Designing a minibinder against an Archangiaceae PBS lyase

The binder covers a largely helical surface of the target, a PBS lyase from Archangiaceae (possibly one domain of it). Alanines and leucines lie among arginines, glutamines and glutamates there, with a proline-containing loop alongside. Every structure and every effect on binding below is computed by a predictive model, and none is measured.

Target sequence: MASTCALAALLLTGSSHLGTASAALMPPSSPSAPQPHGSLHEEILRLLDSPDAIPRESDWARLGPEALSELLGIVTHPSSPEPQRSRAVAALAVVAHPEASRRLQEMLRSPVSSVRAAATLALGRRSGLEAVPVLAPLLADPNEQVRATAAQTLGRMGGAEVRKALEERLPLEESLAVREAIQQGLSYVEP

Starting binder, 63 residues in three helices: MSEKKEKLFEEVVKILKKNGIELTPEDYEDIIRTISMYDSMGLDDDHFPFLFFHLWWIIDFKR

In silico complex, binder last:
Amino acid sequence: MASTCALAALLLTGSSHLGTASAALMPPSSPSAPQPHGSLHEEILRLLDSPDAIPRESDWARLGPEALSELLGIVTHPSSPEPQRSRAVAALAVVAHPEASRRLQEMLRSPVSSVRAAATLALGRRSGLEAVPVLAPLLADPNEQVRATAAQTLGRMGGAEVRKALEERLPLEESLAVREAIQQGLSYVEP
Amino acid sequence: MSEKKEKLFEEVVKILKKNGIELTPEDYEDIIRTISMYDSMGLDDDHFPFLFFHLWWIIDFKR
Repeated sequence: MASTCALAALLLTGSSHLGTASAALMPPSSPSAPQPHGSLHEEILRLLDSPDAIPRESDWARLGPEALSELLGIVTHPSSPEPQRSRAVAALAVVAHPEASRRLQEMLRSPVSSVRAAATLALGRRSGLEAVPVLAPLLADPNEQVRATAAQTLGRMGGAEVRKALEERLPLEESLAVREAIQQGLSYVEP
Repeated sequence: MSEKKEKLFEEVVKILKKNGIELTPEDYEDIIRTISMYDSMGLDDDHFPFLFFHLWWIIDFKR
């Protein structure tokens, strides 16, 4: 598994190393917990560090409903590294929780552009055609990654409304990369 | 394709195939276009998890 995920694991390990010195100063731990090696947070970090990078619903279903709030905490925390944040948003595409779609919709308004872009993909995957009305406005997002992601996501969802939105956005778009994303999206809806 | 884009292309293809995804000629073209788009936006290696999730989603959505 020679993948970029191995580099992200090194970053996470480096950050957590500073916490080990605190164990000598902590009060006695609570009575012996029957749980295995860690908290839910630690299990989530291990899943996010998986070298295969494809999120699987079965991996996340085992963790129960609190996985959603942990993933949201990782996404919104100011200090989260971008690779970790991105993988956490990808996990939100597959986590089995009734609130996941609503939370992804809220993340479309995040002040962090990478979060908006990742939420676009995740919501498109979870909700399909139902997400078109909330995703179409992102074609005018101030960030070019968000606009490009929206164009490609909408194009895969298809439909006459998507085609019209992409055609109307194209003459307004000045970024070459985003224009190419719009044209790629249009190719998915043709004919 | 530049040396950096070639390595990224190879890594994406390797991971997709390892996960049992059968790639068509259209899929290869989508991968190349998306990687080129990323490069033109100046996105770096820290964005690889997002790039991969983006590509996997685009390719897998057809099914």

Each variant is compared with the parent sequence, the best design up to that point. Changed residues belong to the binder, and the partners they touch belong to the target.

1. Problem: Arg33 rests against Gln184, Tyr38 grazes Gln145, and Glu11 and Phe48 have no steady partner. What do Glu11Leu, Arg33Ala, Tyr38Ile and Phe48Leu do together? Solution: They give a predicted loss. Ala33 hardly reaches Gln184, the other new residues make no steady contact, and binder Phe52 leaves Ile54. Shortening the side chains on helix 2 may cost packing, though no change is isolated.

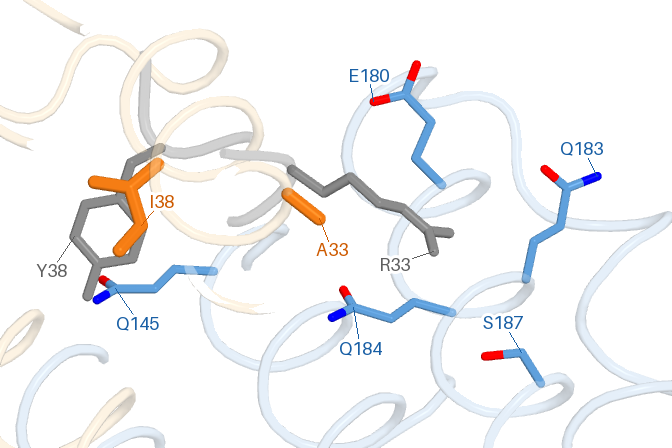
Arg33Ala and Tyr38Ile near target Gln145 and Gln184, with old side chains gray, new ones orange and target residues blue. These views use one predicted model apiece and draw its polar contacts as dashes; only those that persist from model to model count as bonds in the text.

2. Problem: Thr34 hydrogen-bonds to Gln152, and Met41 lies against Glu144, Gln145, Ala148 and Ala177. Asp46 brushes Pro83, while Glu11 has no steady partner. How does a variant with Glu11Ser, Thr34Ser, Met41Tyr and Asp46Met fare? Solution: It is predicted to weaken binding greatly. Ser34 lacks the hydrogen bond, Tyr41 misses Ala148, and Met46 meets Gln145. The binder shifts, and its Leu43, Phe61 and Lys62 lose contacts. A rigid ring may fit poorly at 41, but the other changes could share the blame.

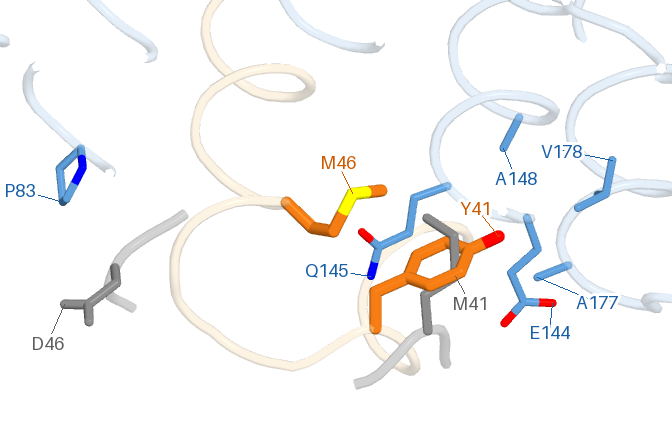
Met41Tyr and Asp46Met with target Pro83, Glu144, Gln145, Ala148 and Ala177.

3. Problem: Phe50 covers Ala117, Ala118 and Leu121, and Phe61 leans on Arg156 and Met157. What follows from Phe50Ser with Phe61Asp? Solution: The pair is expected to hurt. Ser50 only skims Leu121, and Asp61 forms a salt bridge with Arg156 but leaves Met157. The new charge pair apparently cannot repay the nonpolar surface lost with both rings.

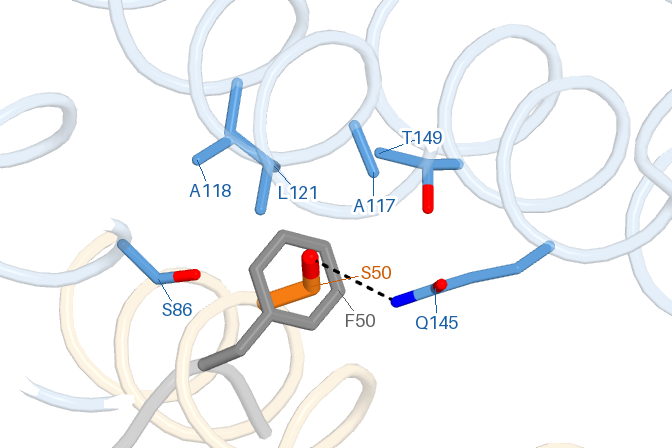
Phe50Ser beside target Ala117, Ala118 and Leu121.

4. Problem: Ile15, on helix 1, makes glancing contact with Asp52. Does Ile15Asn matter? Solution: Predicted binding stays about level, and the parent sequence is kept. Asn15 brushes Pro51 and Asp52, while binder Lys62 loses its packing with Arg156. Position 15 is probably too peripheral for its polarity to count.

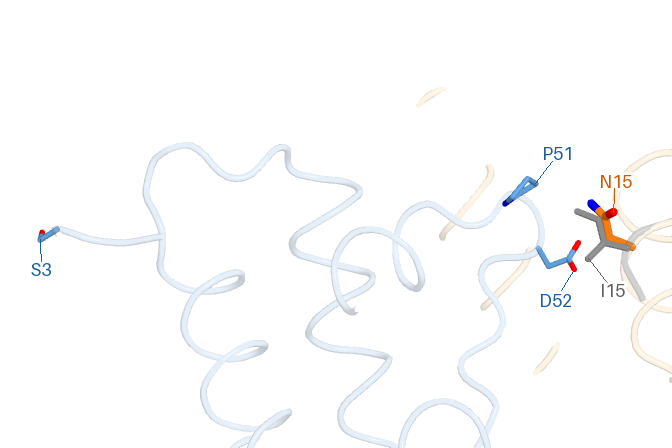
Ile15Asn near target Pro51 and Asp52.

5. Problem: Phe50 still covers Ala117, Ala118 and Leu121, and Phe61 still meets Arg156 and Met157. What about Phe50Gln with Phe61Tyr? Solution: No clear gain or loss is predicted, so neither is retained. The binder shifts, Gln50 keeps only Ala118, and Tyr61 holds the old ring's partners. Both changes may be tolerated, or one may offset the other.

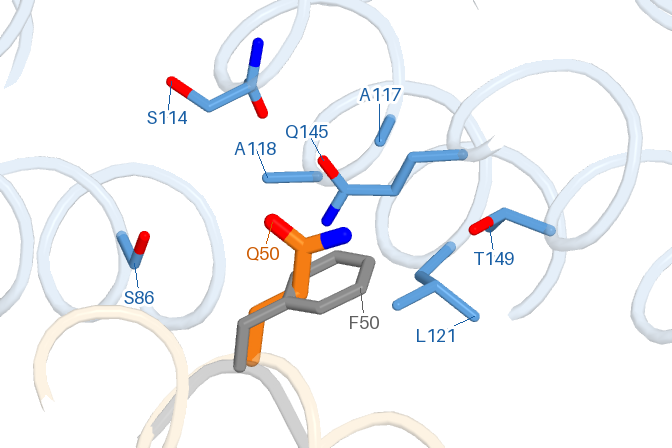
Phe50Gln with target Ala117, Ala118 and Leu121.

6. Problem: Phe48, on helix 3, has no lasting contact with the target. What does Phe48Lys do? Solution: It is expected to make little difference and is not kept. Lys48 finds no partner either, which likely explains why a charge can replace a ring here.

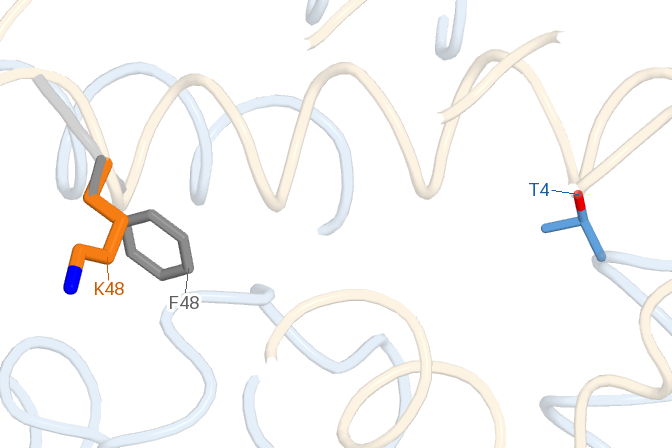
Phe48Lys with target Thr4.

7. Problem: Met41 nestles among Glu144, Gln145, Ala148 and Ala177. What is the effect of Met41His alone? Solution: The result is a predicted loss. His41 has no steady contact and the binder moves, its Leu43 leaving Gln145 while its Phe61 gains Arg125. A flexible nonpolar chain probably fits against these alanines and the carbon stems of their neighbours better than a polar ring.

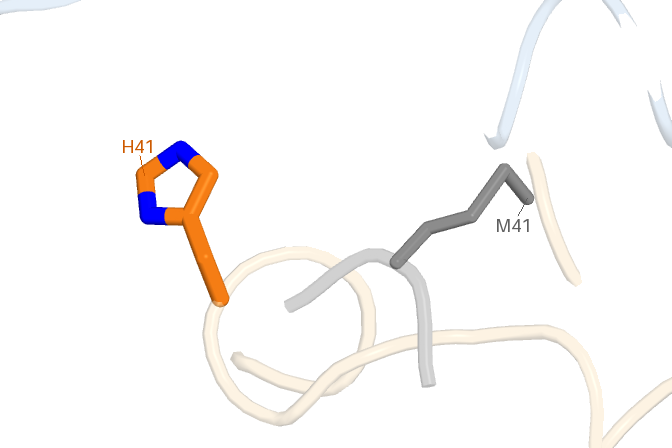
Met41His, with the old binder laid onto the new pose and no target residue close enough to draw.

8. Problem: Trp57 sits among Leu121, Gly124, Arg125, Thr153 and Arg156. How does Trp57Phe compare? Solution: It is predicted to strengthen binding, and this variant becomes the parent sequence. Phe57 keeps the same partners. Binder Asn19 gains a hydrogen bond to the Ile54 backbone, while binder Met41 loses Ala148. The smaller ring may seat more easily, although the contacts alone do not explain the gain.

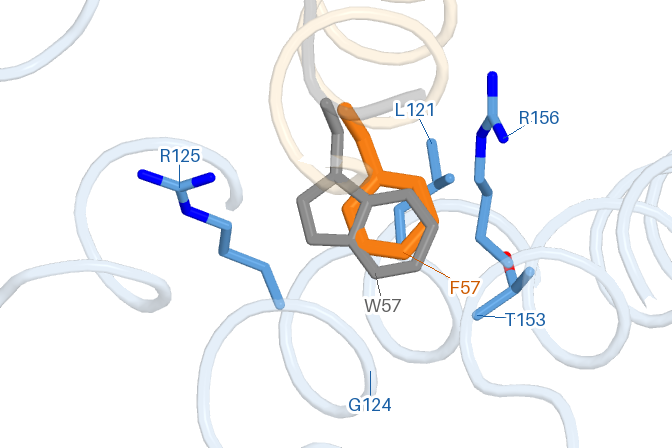
Trp57Phe among target Leu121, Gly124, Arg125, Thr153 and Arg156.

9. Problem: Ile58 now touches Gln152 and Tyr188, and its backbone hydrogen-bonds to Arg156. Leu16 has no steady partner. What comes of Leu16Phe with Ile58Leu? Solution: Predicted binding is essentially unchanged, and the parent sequence stays. Leu58 reproduces the isoleucine's contacts, as suits a side chain of equal size. Phe16 remains unengaged, and binder Asn19 and Ile21 lose interactions with Ile54.

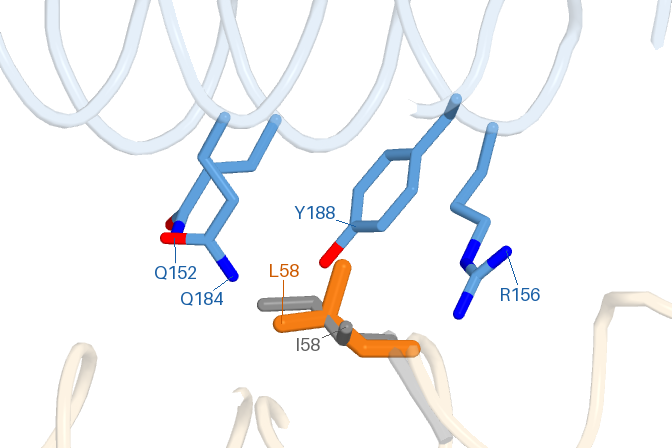
Ile58Leu with target Gln152, Arg156 and Tyr188.

10. Problem: Asn19 lies against Ile54 and hydrogen-bonds to its backbone, while Phe53 contacts Ala90, Leu121 and Ala122. What happens with Asn19Phe and Phe53Ala? Solution: A loss is predicted. Phe19 reaches Leu10, Asp52 and Ile54 but lacks the hydrogen bond, and Ala53 scarcely meets Ala90 and Leu121. Binder Ile21 and Pro49 also lose contacts. Uncovering the nonpolar patch beneath position 53 is a plausible cause, though not separable from the change at 19.

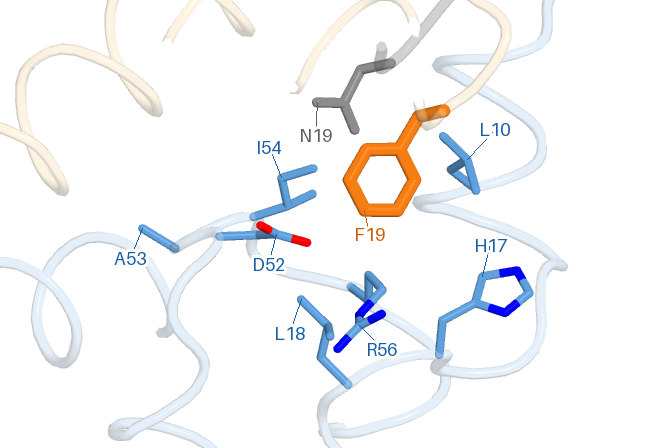
Asn19Phe near target Leu10, Asp52 and Ile54.

11. Problem: Thr34 grazes Gln152 and Gln184, and Met37 spans Ala148, Gln152, Ala177 and Ala181. Pro49 meets Pro83, and Ile58 meets Gln152, Arg156 and Tyr188. How do Thr34Ile, Met37Phe, Pro49Ala and Ile58Phe fare? Solution: Together they are expected to hurt. Ile34 has no steady partner and Phe37 misses Ala177, although Ala49 adds Arg87 and Phe58 adds packing with Arg156. Binder Asp30 loses its packing with Tyr188. The added bulk may disturb the seating of helix 2.

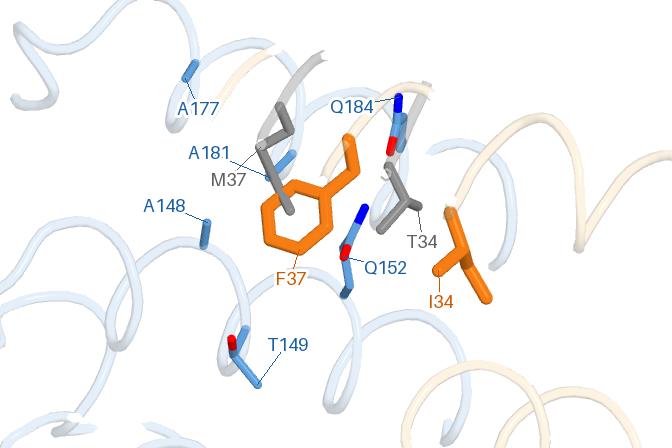
Met37Phe and Thr34Ile with target Ala148, Gln152, Ala177, Ala181 and Gln184.

12. Problem: Phe61, just past helix 3, rests on Arg156 and Met157. What does Phe61Tyr do by itself? Solution: It brings a predicted gain and joins the parent sequence. Tyr61 keeps both partners. Binder Met41 regains Ala148 and binder His54 presses against Gln152, although some Ile54 contacts and the salt bridge from binder Asp30 to Arg156 disappear. The hydroxyl may suit this polar edge, but no new hydrogen bond accounts for it. In hindsight, Phe50Gln may have masked a benefit in variant 5, which had a different parent.

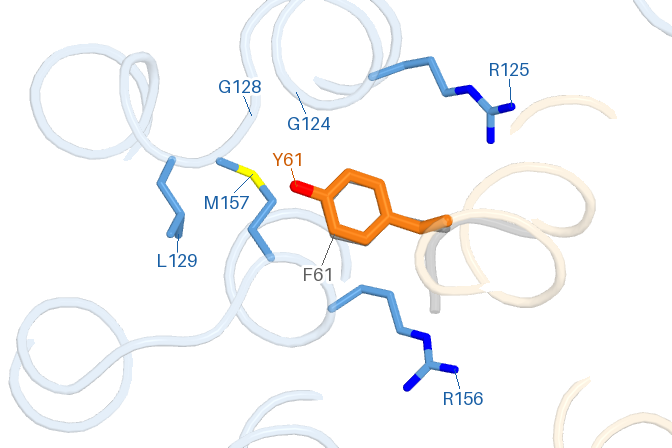
Phe61Tyr beside target Gly128, Arg156 and Met157.

13. Problem: Asp30 hydrogen-bonds to Tyr188, Leu43 touches Gln145, Pro49 lies on Pro83 and Arg87, and Phe53 covers Ala90, Leu121 and Ala122. What results from Asp30Glu, Leu43Met, Pro49Lys and Phe53Tyr? Solution: The predicted loss is large. Glu30 adds a hydrogen bond to Gln152, and Met43 keeps Gln145. Lys49 hydrogen-bonds to the backbone of target Asp49 but brings its positive charge close to Arg87. Tyr53 trades Leu121 and Ala122 for Pro55, and binder Met37, Met41 and Phe50 each lose an alanine contact. Repulsion and poorer nonpolar packing could both contribute.

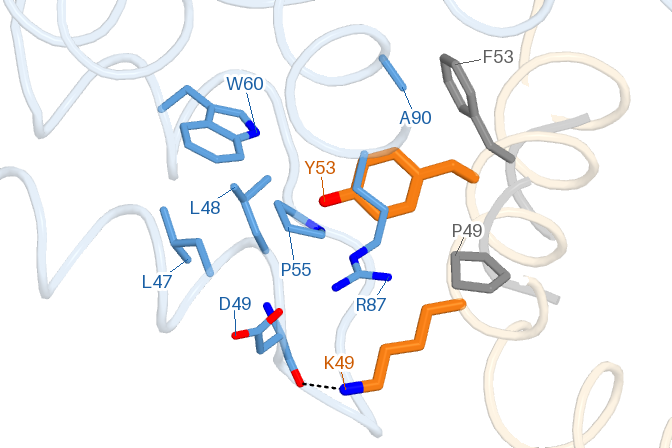
Phe53Tyr and Pro49Lys near target Asp49, Pro55, Arg87 and Ala90.

14. Problem: Met37 spans Ala148, Gln152, Ala177 and Ala181, and Asp60 forms a salt bridge with Arg125. What do Met37Ile and Asp60Ser do? Solution: They are expected to help, and both are carried forward. Ile37 settles against Glu180 and Ala181, while Ser60 only brushes Arg125. Binder Thr34 gains a hydrogen bond to Gln152 as binder His54 loses one. The compact isoleucine may seat helix 2 better. Whichever change is responsible, the salt bridge appears dispensable.

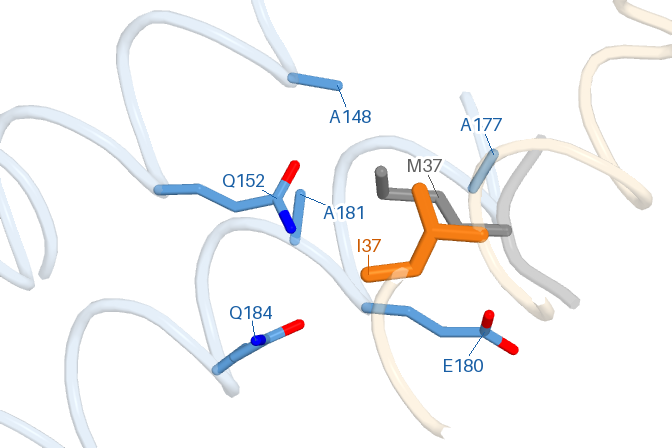
Met37Ile with target Ala148, Gln152, Ala177, Glu180 and Ala181.

15. Problem: In this parent sequence, Ile58 holds Arg156 through a backbone hydrogen bond. How does Ile58Phe alone perform? Solution: It is predicted to weaken binding. Phe58 lies against Gln152 and Arg156, but the backbone bond is gone. Binder His54 replaces binder Thr34 in bonding to Gln152, and binder Lys62 nears the like-charged Arg156. Binder Asp46 and Trp56 lose contacts too. Since leucine was tolerated here, the ring is probably too bulky.

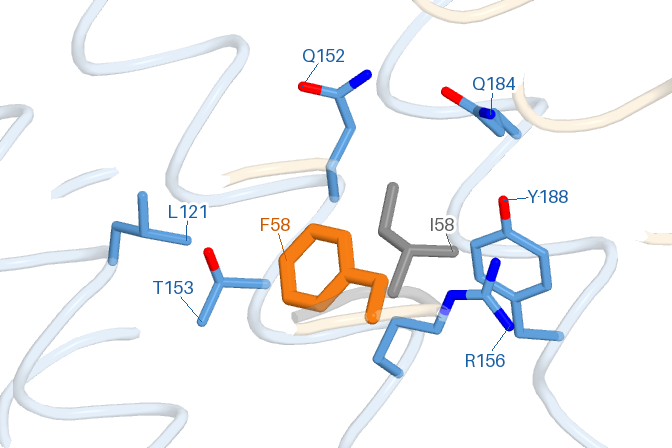
Ile58Phe among target Gln152, Arg156 and Tyr188.

16. Problem: Met41 touches Glu144, Gln145, Ala148 and Ala177, and His47 grazes Glu82 and Gln145. His54 meets Leu121, Thr149 and Gln152, while Leu55 has no steady partner. What follows from Met41Leu, His47Phe, His54Leu and Leu55Ala? Solution: The set is predicted to strengthen binding and is adopted. Leu41 keeps the methionine's partners, Phe47 sits firmly against Glu82, Ser114 and Gln145, Leu54 retains Leu121 and Gln152, and Ala55 stays unengaged. Binder Ile37 and Ser40 gain contacts, while binder Thr34 loses its bond to Gln152. Replacing polar histidines with nonpolar side chains may improve packing, but no single change can be credited.

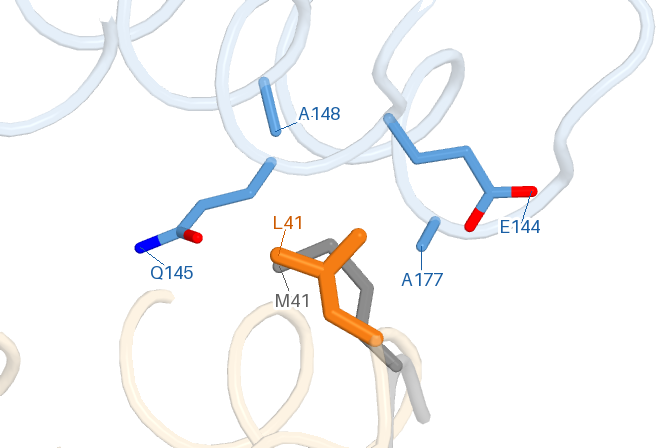
Met41Leu with target Glu144, Gln145, Ala148 and Ala177.

Variant 16 is the best design overall, with a confidently modelled interface and a large predicted gain over the start. It carries Met37Ile, Met41Leu, His47Phe, His54Leu, Leu55Ala, Trp57Phe, Asp60Ser and Phe61Tyr.

Final sequence: MSEKKEKLFEEVVKILKKNGIELTPEDYEDIIRTISIYDSLGLDDDFFPFLFFLAWFIISYKR

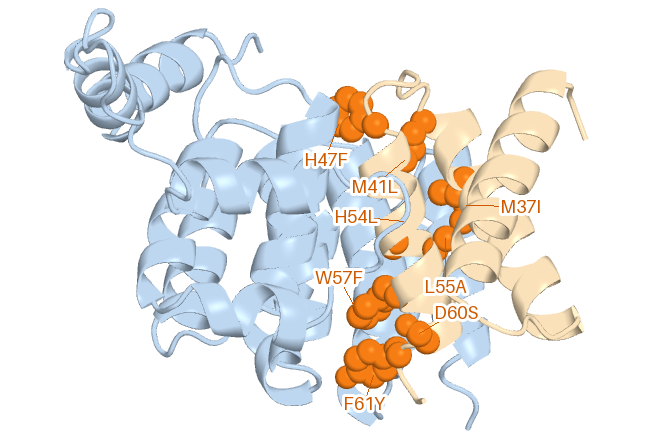
The whole final complex, with the target pale blue, the binder pale orange and side chains that differ from the start as orange spheres.

The predictions favor an interface carried by helix 3, helix 2 and their adjoining loops. The clearest preferences come from single changes: phenylalanine over tryptophan at binder position 57, between target Leu121 and Arg156, and tyrosine over phenylalanine at 61, beside target Arg156 and Met157. Position 58 suits isoleucine or leucine, with its backbone bonded to target Arg156. Position 41 suits a nonpolar chain, methionine or leucine, against target Ala148 and Ala177.

With less certainty, because they were tested in groups, the predictions favor isoleucine at 37, phenylalanine at 47, leucine at 54, and keeping phenylalanines at 50 and 53 over the target's alanine-rich patch. Serine suffices at 60, and positions 15 and 48 tolerate polar side chains. The predictions argue against histidine at 41 and phenylalanine at 58 and, more tentatively, against tyrosine at 41, lysine at 49 beside target Arg87, and very small residues at 50 or 53.